The target was SdhE, an FAD assembly factor from Pseudomonadota: MYSEEDIRRLTWQSRRGMWELDLLFVPFMENHFRDQSVEDQDRFVKLLDCEDQELFLWFMQREKPADPDMERAVTVVLDCVRASKV

The starting binder was a nanobody of 123 residues: EVQLVESGGGVVQPGGSLRLSCAASGFTLRRYILYWYRQAAGIERELIASILTSGTTFYVDSVKGRFTISRDNSENTMYLQMNSLRAEDTGLYYCTAEDLERIGSPVPLEDYWGQGTLVTVSS

The site on SdhE was largely helical. It offered hydrophobic side chains, among them Met18, Trp19, Leu23, Leu24, Phe56 and Met60, alongside the charges of Glu20 and Arg62. The nanobody covered it with its three binding loops, CDR1, CDR2 and CDR3, and a little of its framework. Numbering here runs sequentially along each chain and follows no antibody scheme.

Nothing was measured in an experiment: all structures and binding effects are computational predictions. Each mutant was made from the current lead, the best design up to that point.

When phenylalanine 58 to asparagine and isoleucine 103 to glutamine were introduced into the starting binder, predicted binding was greatly weakened. Phe58 had rested against the target's Met18, Gln53 and Phe56, and Ile103 against its Glu20, Leu24 and Met60. The mutant could not be placed reliably. Polar amides probably suited these greasy patches poorly, though the two effects could not be separated.

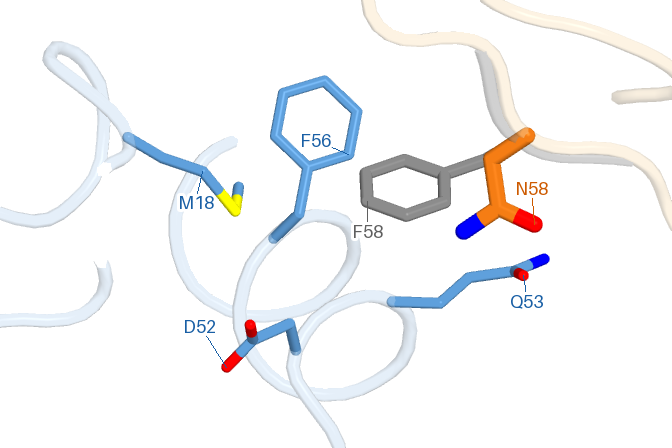
Phenylalanine 58 to asparagine, laid onto the earlier pose, with the old side chain gray, the new one orange, and target Met18, Asp52, Gln53 and Phe56 blue. Only one of the repeated predictions is pictured each time, with dashes for its possible hydrogen bonds; the text counts only contacts that most of the models share.

With aspartate 111 changed to serine, the modelled interaction was disfavoured. This CDR3 aspartate had formed a salt bridge with the target's Arg62. No dependable pose emerged, but a neutral serine cannot supply that charge pairing, which likely explained the loss.

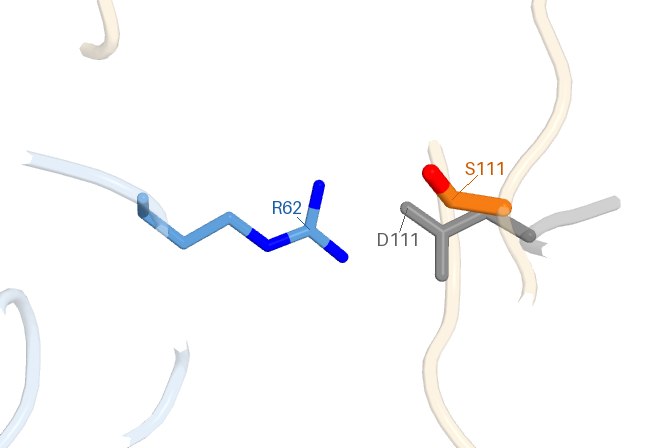
Aspartate 111 to serine, beside target Arg62.

Leucine 52 to histidine: predicted binding deteriorated against the current lead. From CDR2, the leucine had touched Met18, Glu20 and Phe56 of SdhE. Where the histidine sat was uncertain; its flat, polar ring may have been a poor substitute for an aliphatic side chain.

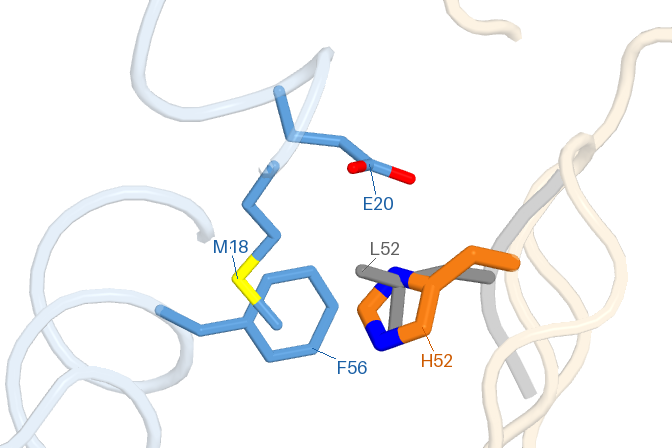
Leucine 52 to histidine, with target Met18, Glu20 and Phe56.

With glutamate 98 to tyrosine in place, the binder was predicted to underperform the current lead. Glu98 in CDR3 had also been salt-bridged to the target's Arg62. Tyrosine removed the charge and added bulk, and with the pose unresolved, either could have been responsible.

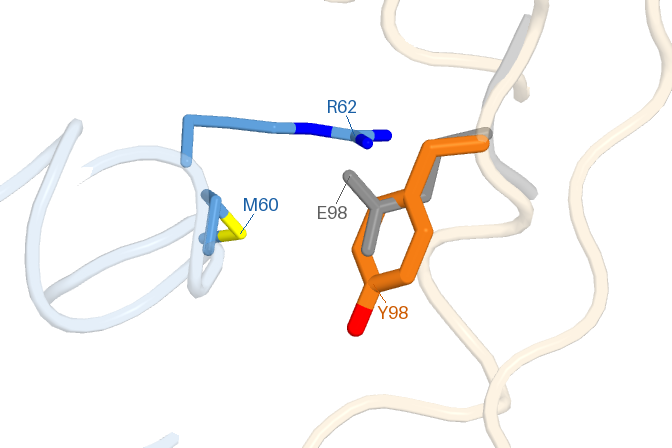
Glutamate 98 to tyrosine, near target Met60 and Arg62.

Isoleucine 103 to tryptophan was computed to reduce affinity. The isoleucine had fitted against the target's Glu20, Leu24 and Met60, whereas the tryptophan mutant found no convincing position. Hydrophobicity alone seemed insufficient at this CDR3 position, and the indole was perhaps too large.

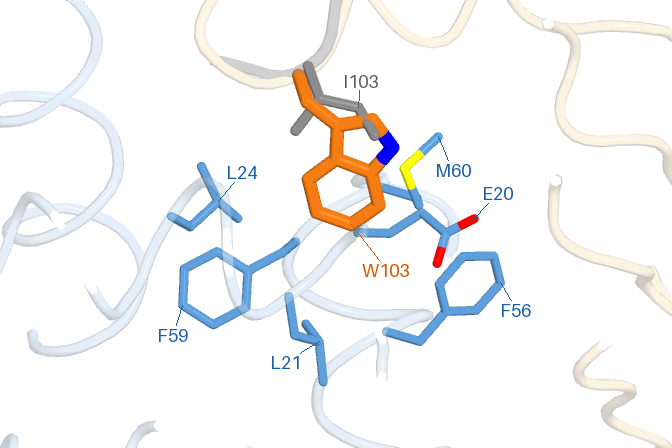
Isoleucine 103 to tryptophan, among target Glu20, Leu21, Leu24, Phe56, Phe59 and Met60.

When isoleucine 33 to valine and phenylalanine 58 to tryptophan were introduced together, predicted binding weakened. Ile33 in CDR1 and Phe58 in CDR2 had both leaned on the target's Phe56. Shrinking one neighbour of that ring while enlarging another may have spoiled the fit, but the geometry was too uncertain to tell.

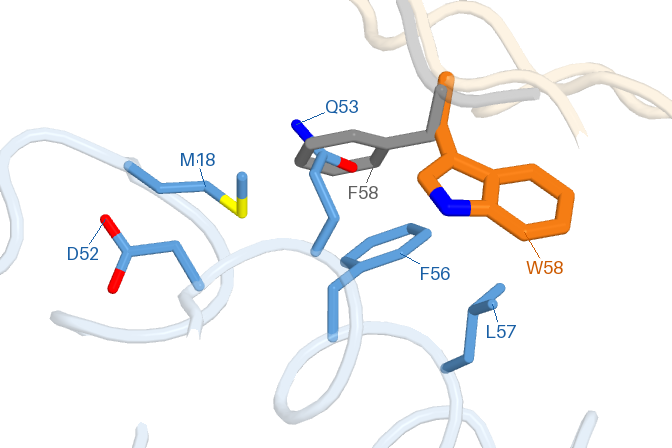
Phenylalanine 58 to tryptophan, with target Met18, Asp52, Gln53, Phe56 and Leu57.

Under the combination of tyrosine 35 to phenylalanine, glycine 104 to glutamate, serine 105 to phenylalanine and aspartate 111 to proline, the computed interaction was disfavoured. The target's Arg62 had received a hydrogen bond from Tyr35 and a salt bridge from Asp111, and neither replacement could make the same bond. Gly104 and Ser105 had lain by the target's Arg82. With no trustworthy pose, weaker engagement of Arg62 was only one plausible cause.

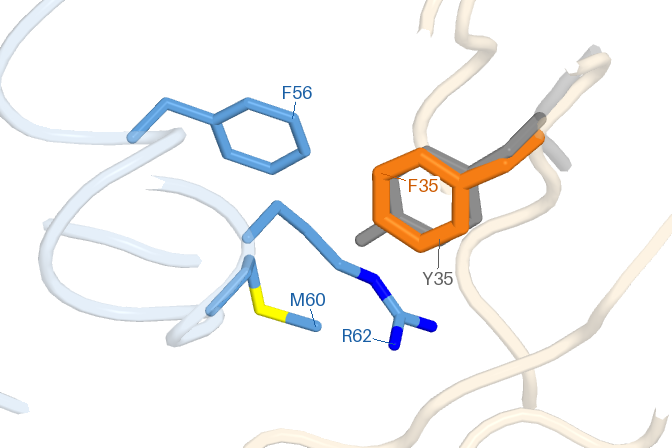
Tyrosine 35 to phenylalanine, with target Phe56, Met60 and Arg62.

Glycine 104 to isoleucine: predicted binding improved over the current lead. The glycine had only grazed Leu24, Val81, Arg82 and Lys85 of SdhE, while isoleucine reached out from CDR3 to meet Leu23 and Lys85. The binder's Ile103 also gained a backbone hydrogen bond to target Arg82, although Tyr35 lost its hydrogen bond to target Arg62. Filling unused space with a hydrophobic side chain apparently outweighed that loss, and this mutant became the current lead.

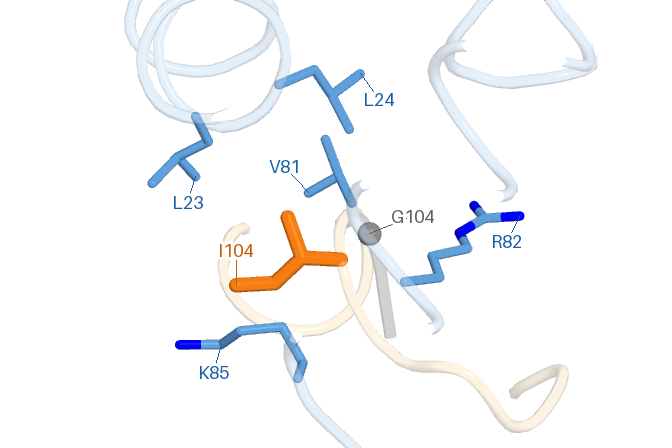
Glycine 104 to isoleucine, with target Leu23, Leu24, Val81, Arg82 and Lys85.

With tyrosine 59 to valine, leucine 100 to phenylalanine, isoleucine 104 to methionine and aspartate 111 to serine in place, the binder fell far below the current lead in the predictions. Tyr59 had bonded through its backbone to target Gln53, and Leu100 and Ile104 had both touched target Leu23. The new contacts could not be established. Ser111 had already been unfavourable alone, and reshaping the hydrophobic contacts may have compounded the missing salt bridge.

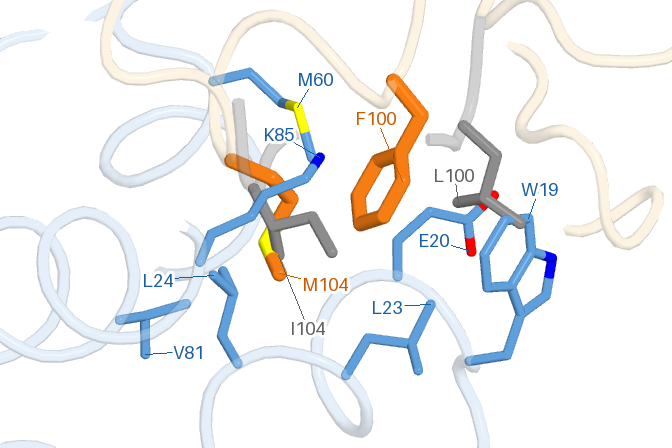
Isoleucine 104 to methionine and leucine 100 to phenylalanine, with target Trp19, Glu20, Leu23, Leu24, Met60, Val81 and Lys85.

Phenylalanine 58 to glycine was predicted to reduce affinity sharply. The ring had spanned the target's Met18, Asp52, Gln53 and Phe56, and without it the binder had no well-defined placement. Because this change came alone, it pointed to Phe58 as an anchor, though glycine may also have loosened the backbone.

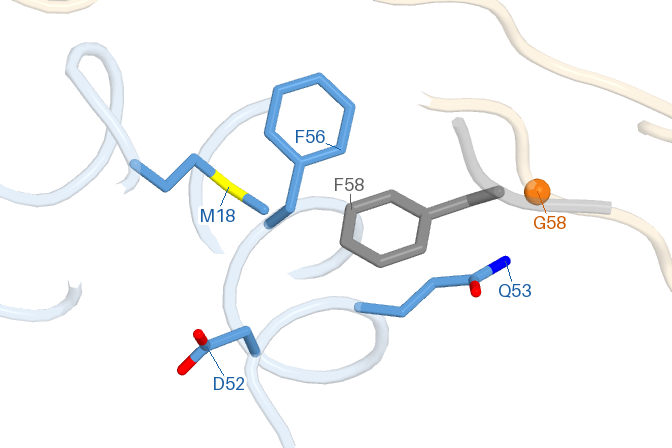
Phenylalanine 58 to glycine, with target Met18, Asp52, Gln53 and Phe56.

When isoleucine 33 to glutamate and serine 50 to phenylalanine were introduced, modelled binding weakened. Both original residues had contacted the target's Phe56, and Ile33 also its Glu20. The pose was unclear, but an acid near Glu20 could have been repelled, and a ring replacing a small serine could have crowded Phe56.

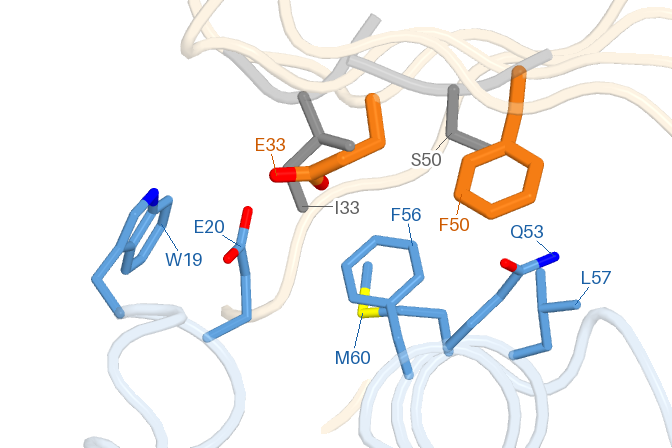
Isoleucine 33 to glutamate and serine 50 to phenylalanine, with target Trp19, Glu20, Gln53, Phe56, Leu57 and Met60.

Under isoleucine 33 to arginine and proline 106 to asparagine, the predicted interaction was strongly disfavoured. Ile33 had sat against target Glu20 and Phe56, and Pro106 against target Val86. Neither replacement could be located with confidence. Arginine may have been too long and polar for its spot, and losing proline may have relaxed CDR3.

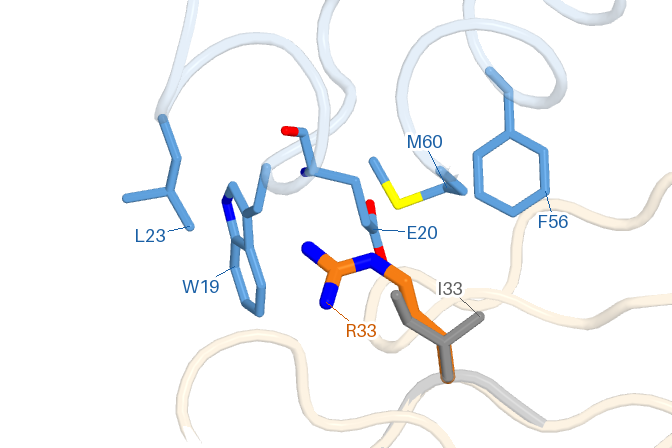
Isoleucine 33 to arginine, laid onto the earlier pose, with target Trp19, Glu20, Leu23, Phe56 and Met60.

Tyrosine 35 to asparagine: computed binding deteriorated severely. In the current lead, this CDR1 tyrosine no longer hydrogen-bonded to the target's Arg62, but still pressed against it and Phe56. The mutant gave no reliable pose, suggesting that the ring's bulk mattered even without that bond.

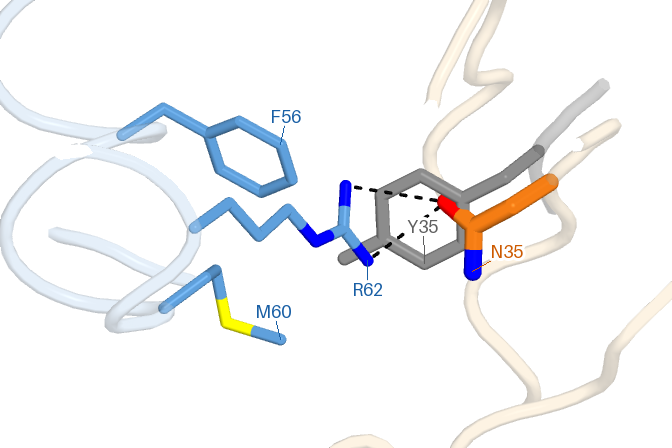
Tyrosine 35 to asparagine, with target Phe56, Met60 and Arg62.

With aspartate 99 to proline and arginine 102 to lysine in place, the binder was predicted to outperform the current lead. The contacts did not explain why. Neither original residue had touched SdhE consistently, nor did Pro99, and Lys102 brought a positive charge near the target's Arg62. Proline might have stiffened CDR3 in a useful shape, but neither change was tested alone. Both were carried forward.

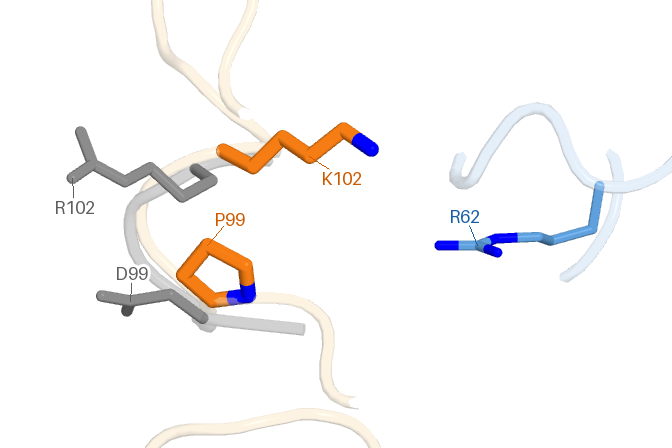
Arginine 102 to lysine and aspartate 99 to proline, with target Arg62.

Together, isoleucine 33 to valine, threonine 53 to proline, leucine 100 to isoleucine and isoleucine 103 to leucine were computed to enhance affinity. Val33 kept target Phe56 and exchanged Glu20 for Met60. Ile100 kept target Glu20 and traded Leu23 for Trp19 and Phe56, while Leu103 added target Phe59. Pro53 gave up threonine's hydrogen bonds to Glu20 and nestled against Trp19 and Glu20, as the binder's Ser54 took over the bonding.

Elsewhere, framework Leu47 met target Leu57, while the binder's Tyr35 and Ser50 lost touch with Phe56, and its Leu52 with Met18. The gain looked like a collective repacking by similarly sized side chains, and all four changes entered the current lead.

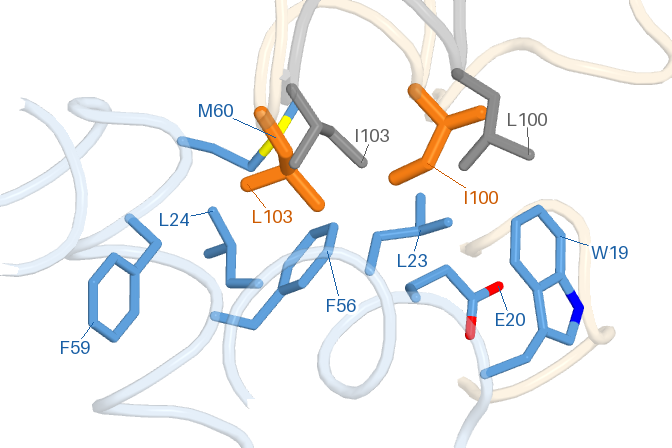
Isoleucine 103 to leucine and leucine 100 to isoleucine, with target Trp19, Glu20, Leu23, Leu24, Phe56, Phe59 and Met60.

When glutamate 98 to aspartate was introduced, predicted binding improved. The shorter acid kept both the salt bridge to target Arg62 and the contact with Met60. The binder's Thr96 now touched and hydrogen-bonded to Arg62, although Leu103 lost its backbone bond to target Arg82. Keeping the charge on a shorter side chain may have let Arg62 settle more snugly, and Asp98 was retained.

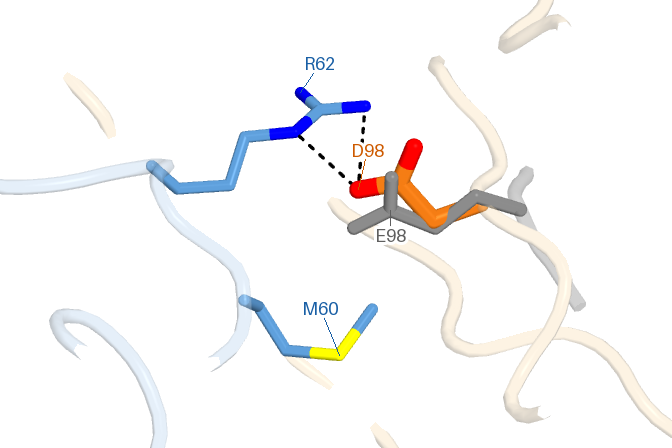
Glutamate 98 to aspartate, near target Met60 and Arg62.

Under leucine 52 to tryptophan, proline 53 to glycine, serine 54 to threonine and phenylalanine 58 to leucine, the modelled interaction was heavily disfavoured. Trp52 added target Met18 and Gly53 made a backbone bond to Glu20, but Thr54 merely brushed the surface where serine had hydrogen-bonded. Leu58 reached only target Gln53 and Leu57, and the binder's Tyr59 lost its backbone bond to Gln53. Even CDR3 suffered, with Ile100 leaving target Phe56 and Ile104 leaving Val81, so remodelling CDR2 seemed to have disturbed the wider interface.

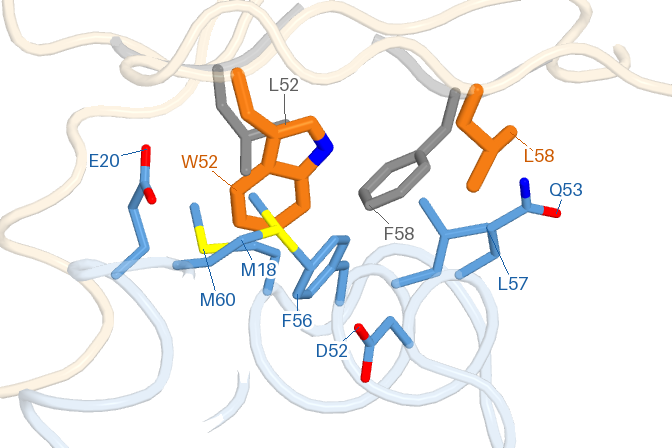
Leucine 52 to tryptophan and phenylalanine 58 to leucine, with target Met18, Glu20, Asp52, Gln53, Phe56, Leu57 and Met60.

With phenylalanine 58 to tryptophan in place on its own, the binder was expected to underperform the current lead. Tryptophan kept the contact with target Gln53 but lost Met18, Asp52 and Phe56, and the neighbouring Tyr59 again lost its backbone bond. The larger ring apparently could not sit where phenylalanine had.

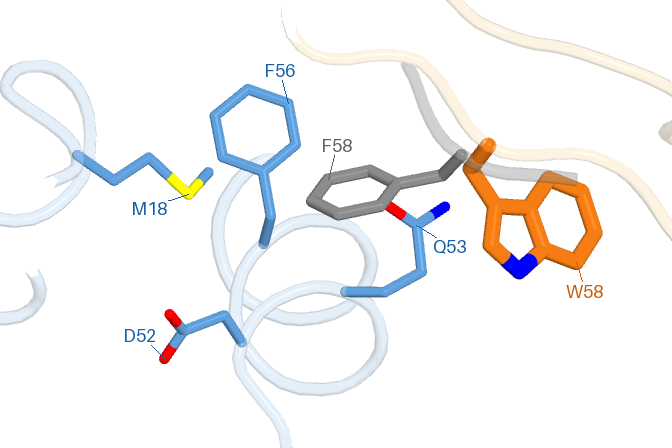
Phenylalanine 58 to tryptophan, with target Met18, Asp52, Gln53 and Phe56.

Serine 54 to aspartate, aspartate 98 to valine, lysine 102 to alanine and serine 105 to arginine were together predicted to reduce affinity greatly. Asp54 put a negative charge beside target Glu20, keeping the backbone hydrogen bond but losing the side-chain one. Val98 lost the salt bridge to target Arg62, and framework Tyr37 lost its hydrogen bond there too. Ala102 gave up the packing and hydrogen bond that lysine had by then formed with target Met60, while Arg105, like serine, hardly reached Arg82. Poorer charge matching was a likely contributor, though no change was isolated.

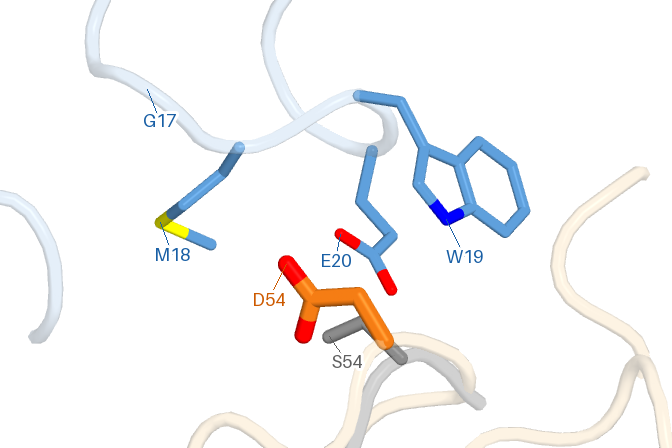
Serine 54 to aspartate, with target Gly17, Met18, Trp19 and Glu20.

The best design overall was the lead that emerged from glutamate 98 to aspartate. It carried Val33, Pro53, Asp98, Pro99, Ile100, Lys102, Leu103 and Ile104, had a confidently modelled interface, and was predicted to bind far better than the starting nanobody.

Its sequence was: EVQLVESGGGVVQPGGSLRLSCAASGFTLRRYVLYWYRQAAGIERELIASILPSGTTFYVDSVKGRFTISRDNSENTMYLQMNSLRAEDTGLYYCTADPIEKLISPVPLEDYWGQGTLVTVSS

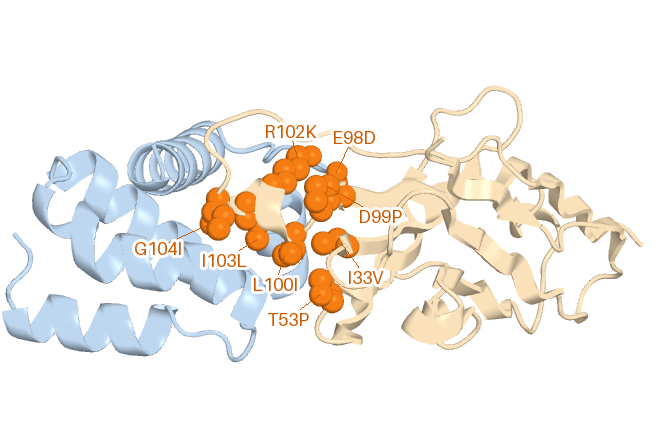
The whole final complex, with SdhE pale blue, the binder pale orange, and side chains that differ from the start as orange spheres.

Against SdhE, the predictions favoured closely fitted hydrophobic side chains. Phenylalanine at binder position 58 covered the patch around target Met18 and Phe56, and every mutant that replaced it fared worse. Aliphatic residues suited binder positions 33, 52, 100 and 103, around target Phe56 and Met60, and isoleucine at 104 extended the interface toward Leu23, Val81 and Lys85. Pro53, Pro99 and Lys102 belonged to favoured combinations, with their individual value unknown.

The predictions also favoured suitable partners for the target's charges. Arg62 was best served by acids at binder positions 98 and 111, preferably aspartate at 98, supported by the ring of Tyr35 and hydrogen bonds from Tyr37 and Thr96. Glu20 was paired with a neutral hydrogen-bond donor, Ser54 in the best design. The things to avoid in the binder were removing either acid, shrinking Tyr35, putting histidine at 52 or tryptophan at 58 or 103, and, on the weaker evidence of combined changes, placing a charge at 33 or an acid at 54.